# A nanobody against a DUF2147 domain-containing protein

The target was a DUF2147 domain-containing protein from Alphaproteobacteria, possibly one domain of a longer chain. Its site combined a strand surface, part hydrophobic and part charged, with neighbouring loops and the C-terminal tail. Nothing was made or tested, so all structures and outcomes here are predictions.

Target sequence: MLRTIAAAAAFSCVAVAAQASELDGLWTTPTDGGVVEIFDCGGGVCARVVDAGPLRGQPGLTDIRNKDHALRGRPLKGLLVLQGFRGGPKTWAGGKAYDPATGDAAQTATLTLVSGQVLHVKGCVGPFCRTQVWRRKADAAL

Starting nanobody: QVQLQESGGGLVQPGGSLRLSCAASGTIFSLLPMGWYRQAPGKERELVASILIGGRTKYAESVEGRFTISRDNVKNTLYLQMNSLKPEDTAMYYCRDIFDSSWGQGTQVTVSS

Co-folded model of the target and the binder:
Amino acid sequence: MLRTIAAAAAFSCVAVAAQASELDGLWTTPTDGGVVEIFDCGGGVCARVVDAGPLRGQPGLTDIRNKDHALRGRPLKGLLVLQGFRGGPKTWAGGKAYDPATGDAAQTATLTLVSGQVLHVKGCVGPFCRTQVWRRKADAAL
Amino acid sequence: QVQLQESGGGLVQPGGSLRLSCAASGTIFSLLPMGWYRQAPGKERELVASILIGGRTKYAESVEGRFTISRDNVKNTLYLQMNSLKPEDTAMYYCRDIFDSSWGQGTQVTVSS
């Protein structure tokens, strides 16, 4: 007599708890004096532009280098540049990466936390890869 | 462009409470790290509290445990709940995108008996 009361362990714990990751916070990027914030966006790790050198005289600058002309009007400030990365505690993958300085979107991308202060953001289009080094920006002691 | 309007200041006795509001008239409030700053007479502006896009907060040591920053992304409003107010909290209070260089008019908070 086998009881299948096993039950429903269907658990349901689909709760993707919003978890602070080691990546969360402010980072400087090598392009155009950029600053981004990395955060948990519910579906993984995301990043948005929060500052860039060109914005300091023109806060309304837009994503003018995007290869999709319909997206060129969207503001650079607040622009999503990483989306949906999963993994950790050292390597995250499976997300999308976009560089507004070039208009390039990676087909695949990997985030690697080399130290608490240094993040490698690798993006590839086929066999051609580039890595940016992002450095943690000190907290709101801005 | 995002326009910010501070409100909720006033005169209050020591130990009292106020809630400051910062209403945004623009489209991207939820996409920005935000902060409350204050400037007392003869002093430089100082960061009082900040909230990042991801929700992480930070407070000046002088207000930690008494002040709470929060925001409502549906209403595009940033708040500063100020409890256990002291005369030293008397200042003009400003909200701002942390990485912007422009300032609004602010809202005055005066704590005196």
């Amino acid at each position: 007599m086998l009881r299948t009361i096993a039950a429903a362990a269907a658990f349901s714990c689909v709760a993707v708890a919003a978890q602070a990751s080691e990546l969360d916070g402010l980072w400087t990027t090598p392009t155009d004096g950029g600053v981004v914030e990395i955060f948990d966006c519910g579906g993984g790790v995301c990043a948005r532009v929060v500052d860039a050198g060109p914005l300091r005289g023109q806060p309304g600058l837009t994503d003018i280098r995007n290869k999709d002309h319909a997206l060129r009007g969207r503001p650079l400030k607040g622009l999503l540049v990483l989306q949906g990365f999963r993994g950790g505690p050292k390597t995250w993958a499976g997300g999308k990466a976009y560089d507004p300085a070039t208009g390039d979107a990676a087909q695949t991308a990997t985030l690697t936390l080399v130290s608490g202060q240094v993040l490698h953001v690798k993006g590839c289009v086929g066999p051609f890869c580039r890595t940016q080094v992002w450095r943690r920006k000190a907290d709101a002691a801005l | 462009q995002v326009q910010l309007q501070e409100s909720g200041g006033g005169l209050v006795q020591p130990g009292g409470s106020l809630r400051l509001s910062c209403a945004a008239s623009g489209t991207i409030f939820s996409l920005l790290p935000m902060g409350w700053y204050r400037q007392a007479p003869g002093k430089e502006r100082e960061l009082v509290a900040s909230i990042l896009i991801g929700g992480r907060t930070k407070y000046a040591e002088s207000v930690e445990g008494r002040f709470t920053i929060s925001r409502d992304n549906v209403k595009n409003t940033l708040y500063l709940q100020m409890n256990s107010l002291k005369p030293e909290d008397t200042a003009m209070y400003y909200c701002r995108d942390i990485f912007d260089s422009s300032w609004g008019q602010g809202t005055q908070v005066t704590v005196s008996s």

Numbering runs sequentially along each chain and follows no antibody scheme. Every edit was to the binder, and each candidate was compared with the reference, the best design up to that point.

## The CDR loops on the strand surface

Phe99Leu shortened a CDR3 side chain that lay against the target's Leu26, Val35, Val50, Asp51 and Lys137. Versus the reference, it was predicted to bind far worse. Leucine kept only Val50 and Lys137, and contacts shifted in all three CDRs. It was probably too small to cover this patch.

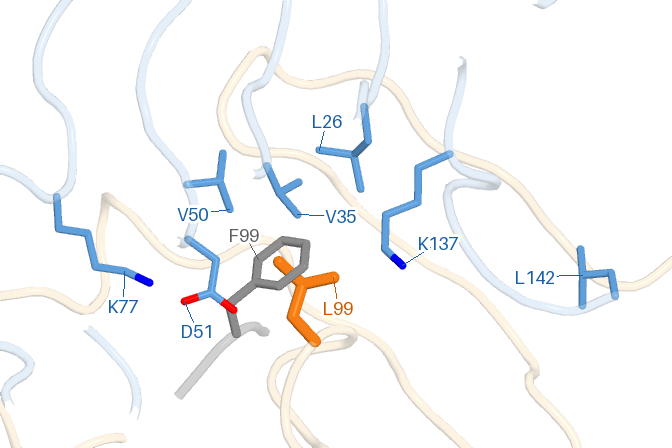
Phe99Leu near target Leu26, Val35 and Val50, with the old side chain gray, the new one orange and target residues blue. These views use one predicted model apiece and draw its polar contacts as dashes; some don't hold up in repeat predictions, and the text doesn't count them.

Ile53Val trimmed a CDR2 residue that packed against the target's Glu37, Phe39 and Arg48, with a backbone hydrogen bond to Glu37. This candidate bound far more weakly in the model. Valine preserved everything but the Arg48 contact, suggesting that isoleucine's extra reach mattered.

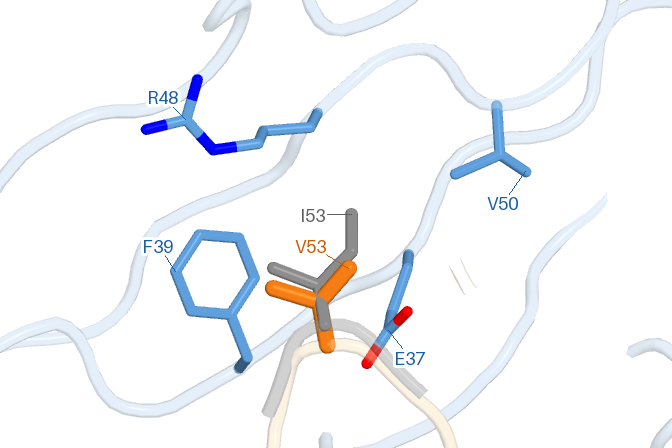
Ile53Val beside target Glu37, Phe39 and Arg48.

Asp97Lys and Phe99Ile together replaced the salt-bridge partner of the target's Lys77 and the ring over its Val50 patch. The pair appeared to impair predicted binding severely. No reliable pose emerged. Charge repulsion and lost packing were both plausible, but could not be separated.

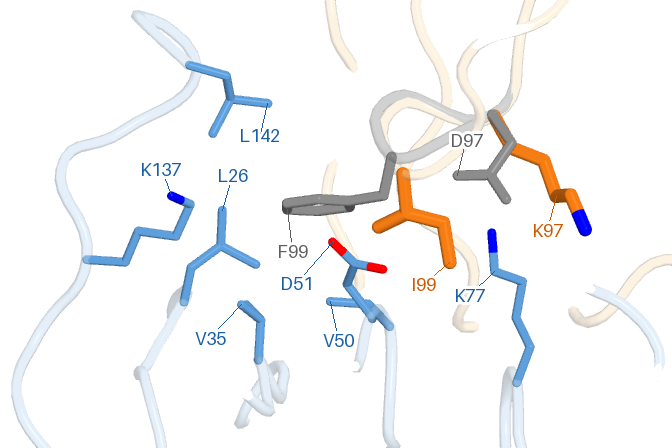
Asp97Lys and Phe99Ile laid onto the earlier design's pose, near target Lys77, Leu26 and Val50.

Gly54Arg added a long side chain where the binder's backbone hydrogen-bonded to the target's Glu37. As a result, much predicted affinity was lost. The model could not place the binder with confidence. Despite the acid nearby, this position may have needed glycine's small size or backbone freedom.

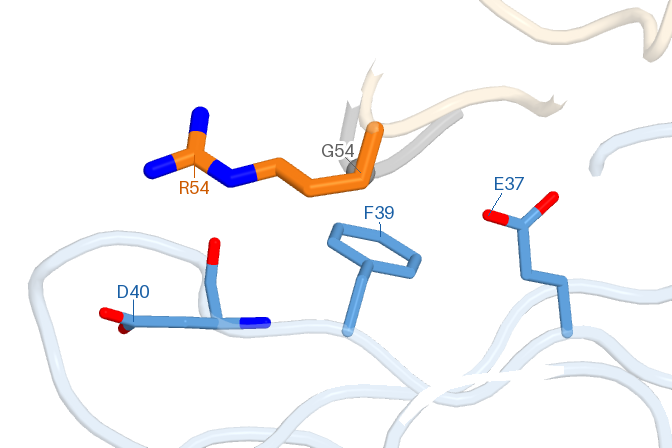
Gly54Arg near target Glu37, Phe39 and Asp40.

Pro33Leu replaced a CDR1 proline resting on the target's Val50. Against the reference, computed binding was far worse. Leucine touched the target's Leu26 instead, while binder Ile53 picked up Val50. Proline's compact, rigid ring may have helped seat the loop.

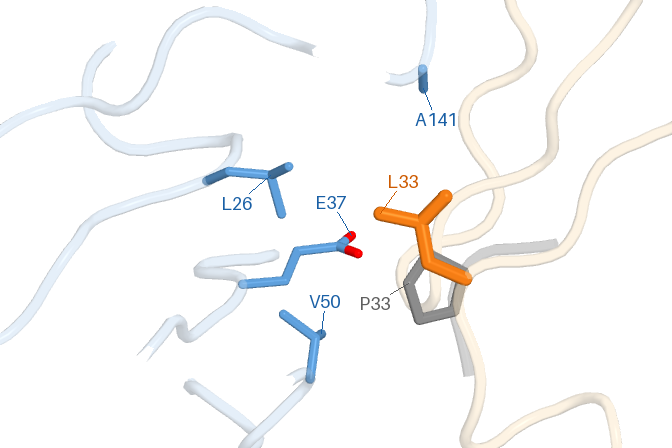
Pro33Leu near target Leu26 and Val50.

Phe99Trp enlarged the ring spanning the target's Leu26, Val35, Val50, Asp51 and Lys137. This binder was predicted to bind much more weakly. Tryptophan lost Val35 and Lys137, although binder Ile98 gained the target's Ala140. With both smaller and larger residues faring badly, the patch seemed to select for phenylalanine's shape.

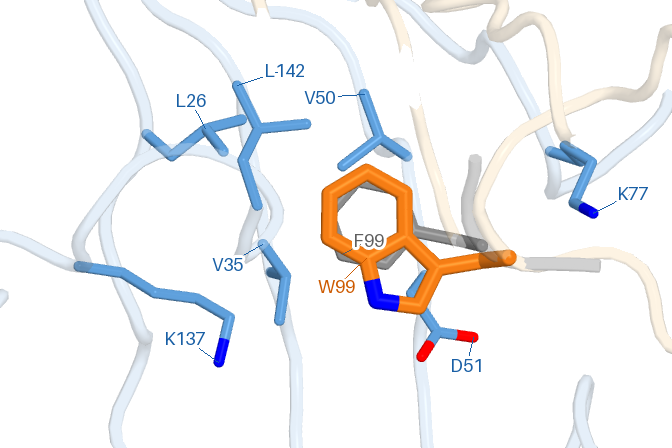
Phe99Trp among target Leu26, Val35, Val50, Asp51 and Lys137.

## CDR1 beside the target's Arg48 and Lys77

Leu31Ile moved the branch point of a side chain packed against the target's Arg48. It appeared to improve binding in the model, and became the reference. Isoleucine kept Arg48, and binder Lys58 newly touched the target's Ala140. These contacts did not readily explain the gain.

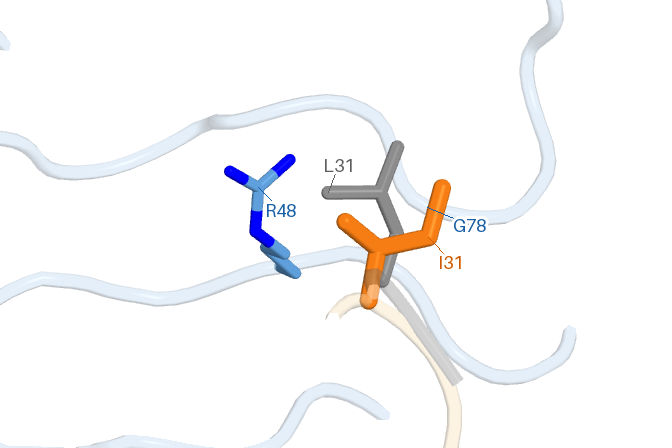
Leu31Ile beside target Arg48 and Gly78.

Leu32Val and Gly54Asp altered the binder's packing partner for the target's Lys77 and the glycine bonded to its Glu37. With these edits, predicted affinity fell steeply. The pose became uncertain. Aspartate may have been crowded or repelled by Glu37, but the shorter valine could also have contributed.

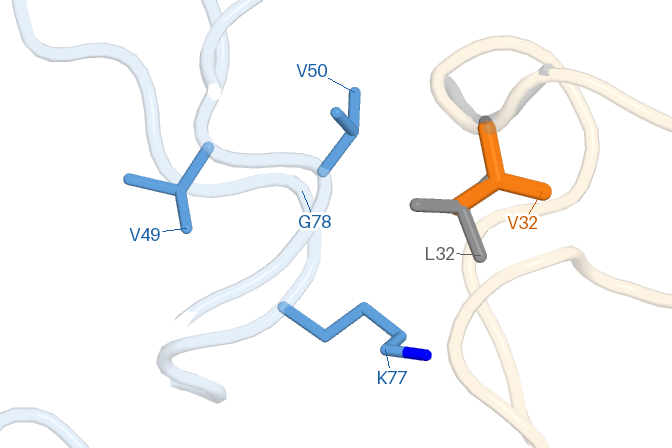
Leu32Val, from the paired candidate laid onto the earlier design's pose, near target Val50 and Lys77.

## CDR2 along the target's tail and strand

Ser50Asn and Lys58Asn changed a serine that grazed the target's Leu142 and a lysine lying against its Ala140. Versus the reference, this candidate was predicted to bind better, and both edits were carried forward. Asn50 hydrogen-bonded to the target backbone at Asp139 and Leu142. Asn58 bonded to both backbone and side chain of Asp139 and kept Ala140. Binder Leu47 and Leu52 also gained contacts with the tail. Amides can both donate and accept hydrogen bonds, which probably suited this exposed backbone.

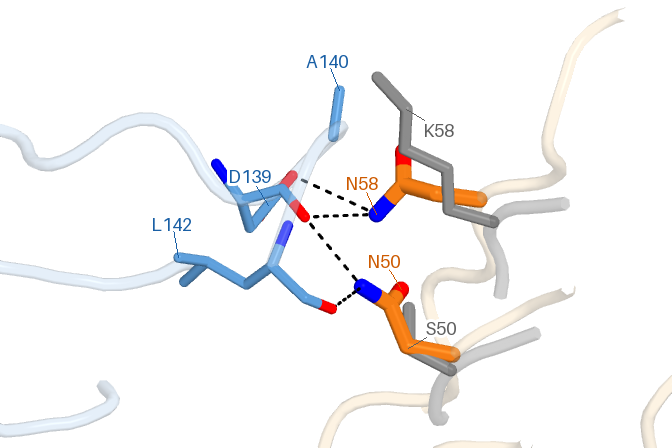
Ser50Asn and Lys58Asn beside target Asp139, Ala140 and Leu142.

Gly54Arg was then evaluated on the new reference, where glycine still bonded to the target's Glu37. This binder's computed binding was far weaker. The hydrogen bond disappeared, and arginine only brushed the target's Glu37, Phe39 and Asp40. Binder Gln1 met the target's Pro59, suggesting a shifted pose.

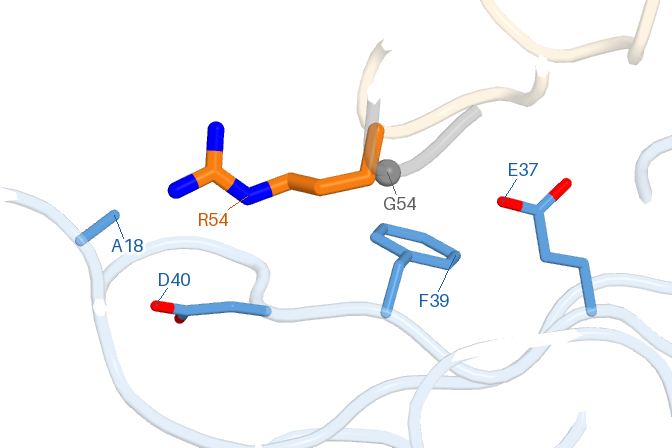
Gly54Arg near target Glu37, Phe39 and Asp40.

Asn58Lys restored lysine in place of the amide that bonded to the target's Asp139 and touched Ala140. The edit appeared to impair predicted binding. Lysine packed against the target's Leu142 without those bonds, and binder Tyr37 and Leu47 lost tail contacts. This isolated a contribution from Asn58, probably its hydrogen bonding; the share due to Asn50 remained unknown.

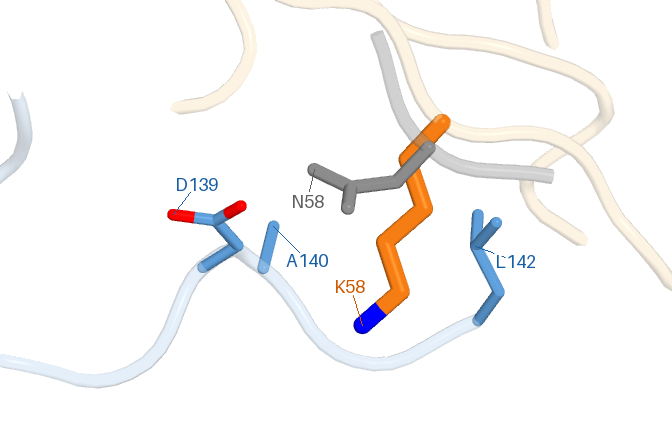
Asn58Lys beside target Asp139, Ala140 and Leu142.

## Around the target's charged residues

Ile31Leu and Asp100Glu changed a residue now touching the target's Arg48 and Gly78, and an aspartate just within reach of its Lys77. Predicted affinity was essentially neither gained nor lost, so the reference stayed. Leucine kept both contacts, and the longer glutamate formed a salt bridge with Lys77. That bridge may have offset the loss of isoleucine, or both edits may have mattered little here.

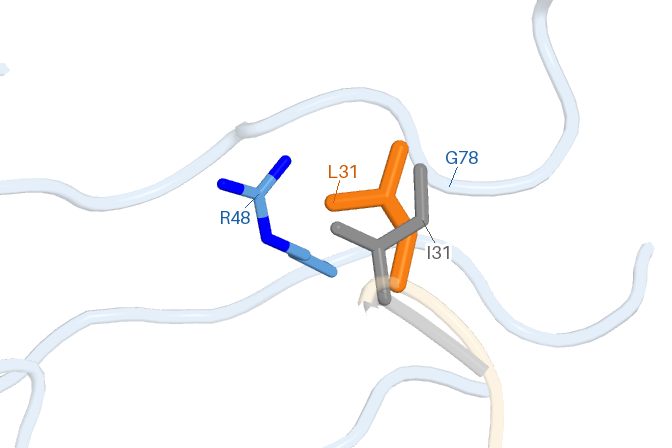
Ile31Leu, from the paired candidate, beside target Arg48 and Gly78.

Gly54Lys and Arg56Leu replaced the glycine bonded to the target's Glu37 and an arginine that paired with its Asp139 while lying near its like-charged Arg136. Relative to the reference, modelled binding was far worse. No dependable pose was found. This fitted the other results at binder position 54, though removing the salt bridge may also have hurt.

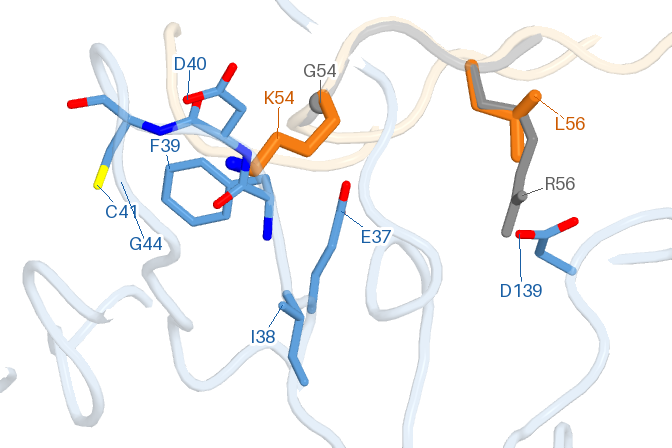
Gly54Lys and Arg56Leu laid onto the earlier design's pose, near target Glu37, Phe39 and Asp139.

Arg56Lys exchanged that same arginine, between the target's Asp139 and Arg136, for another basic residue. This binder was predicted to bind about as strongly as the reference, which was retained. Lysine kept the salt bridge, packed against Asp139 and avoided the close approach to Arg136. Either positive side chain seemed adequate.

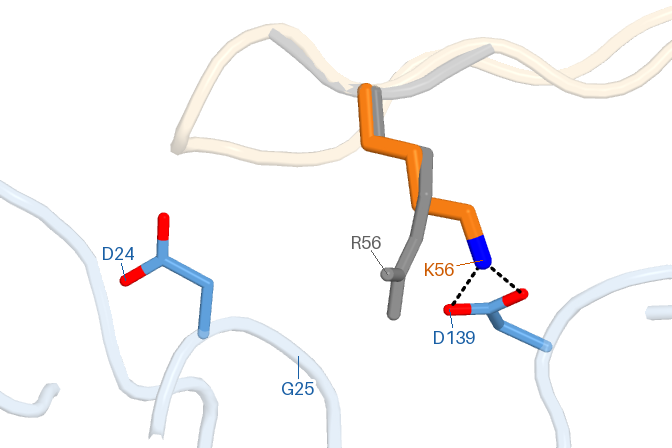
Arg56Lys near target Asp24, Gly25 and Asp139.

Ile53Thr and Asn58Ser put small hydroxyl residues in place of the isoleucine spanning the target's Glu37, Phe39 and Arg48 and the amide bonded to its Asp139. Together they appeared to impair binding in the model. Threonine added hydrogen bonds to Glu37 and Arg48 but lost Phe39, while serine scarcely reached Asp139. Binder Tyr37 and Leu47 again lost tail contacts. The new bonds apparently could not repay the losses, though neither edit could be blamed alone.

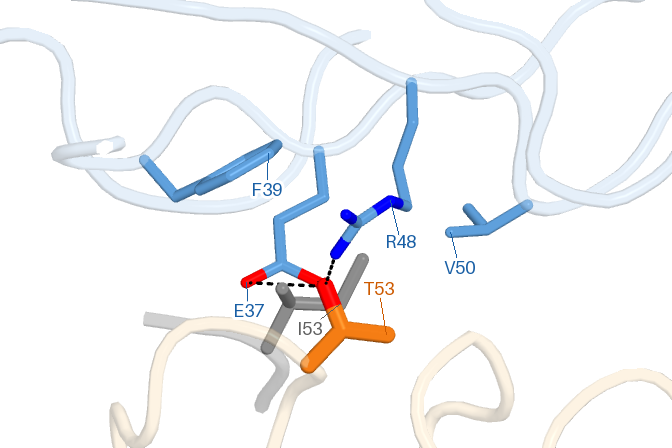
Ile53Thr, from the paired candidate, beside target Glu37, Phe39 and Arg48.

Ile31Val shortened the side chain against the target's Arg48 and Gly78. Predicted affinity was left about the same, and the edit was not adopted. Valine kept both contacts, so isoleucine's extra carbon seemed dispensable here.

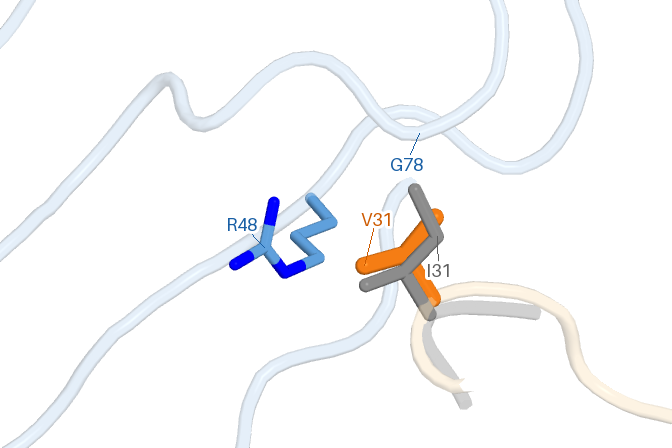
Ile31Val beside target Arg48 and Gly78.

## The whole interface

The best design carried Leu31Ile, Ser50Asn and Lys58Asn. It was predicted to bind far better than the starting nanobody, with a confidently modelled interface.

Final nanobody: QVQLQESGGGLVQPGGSLRLSCAASGTIFSILPMGWYRQAPGKERELVANILIGGRTNYAESVEGRFTISRDNVKNTLYLQMNSLKPEDTAMYYCRDIFDSSWGQGTQVTVSS

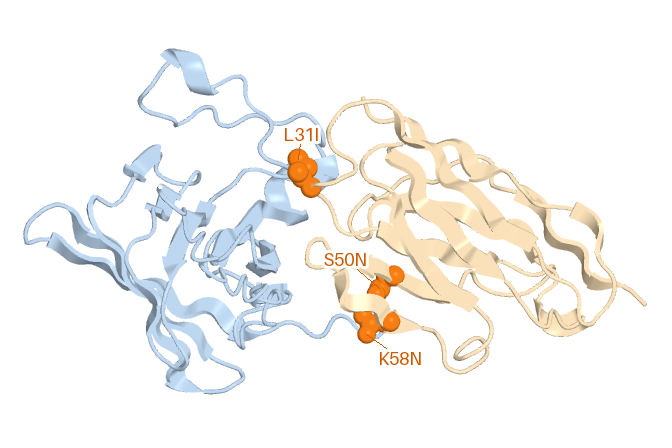
The final complex, with the target pale blue, the binder pale orange and side chains differing from the start as orange spheres.

On the strand surface, the predictions favored close shape matching: binder Phe99 over the target's Leu26, Val35 and Val50, Pro33 against Val50, and Ile53 reaching both Phe39 and Arg48. Binder Gly54 kept a backbone bond to the target's Glu37. Binder position 31 suited a β-branched hydrophobic residue, either isoleucine or valine.

Along the target's tail, they favored amides at binder positions 50 and 58, with direct evidence for Asn58, and accepted arginine or lysine at 56 opposite Asp139. Framework Tyr37 and Leu47 supported the tail's end. Binder Asp97 and Leu32 met the target's Lys77, though neither was edited alone.

The predictions argued against resizing binder Phe99, shortening Ile53, putting leucine in place of Pro33, adding a charged side chain at Gly54, or giving up the hydrogen bonds of Asn58.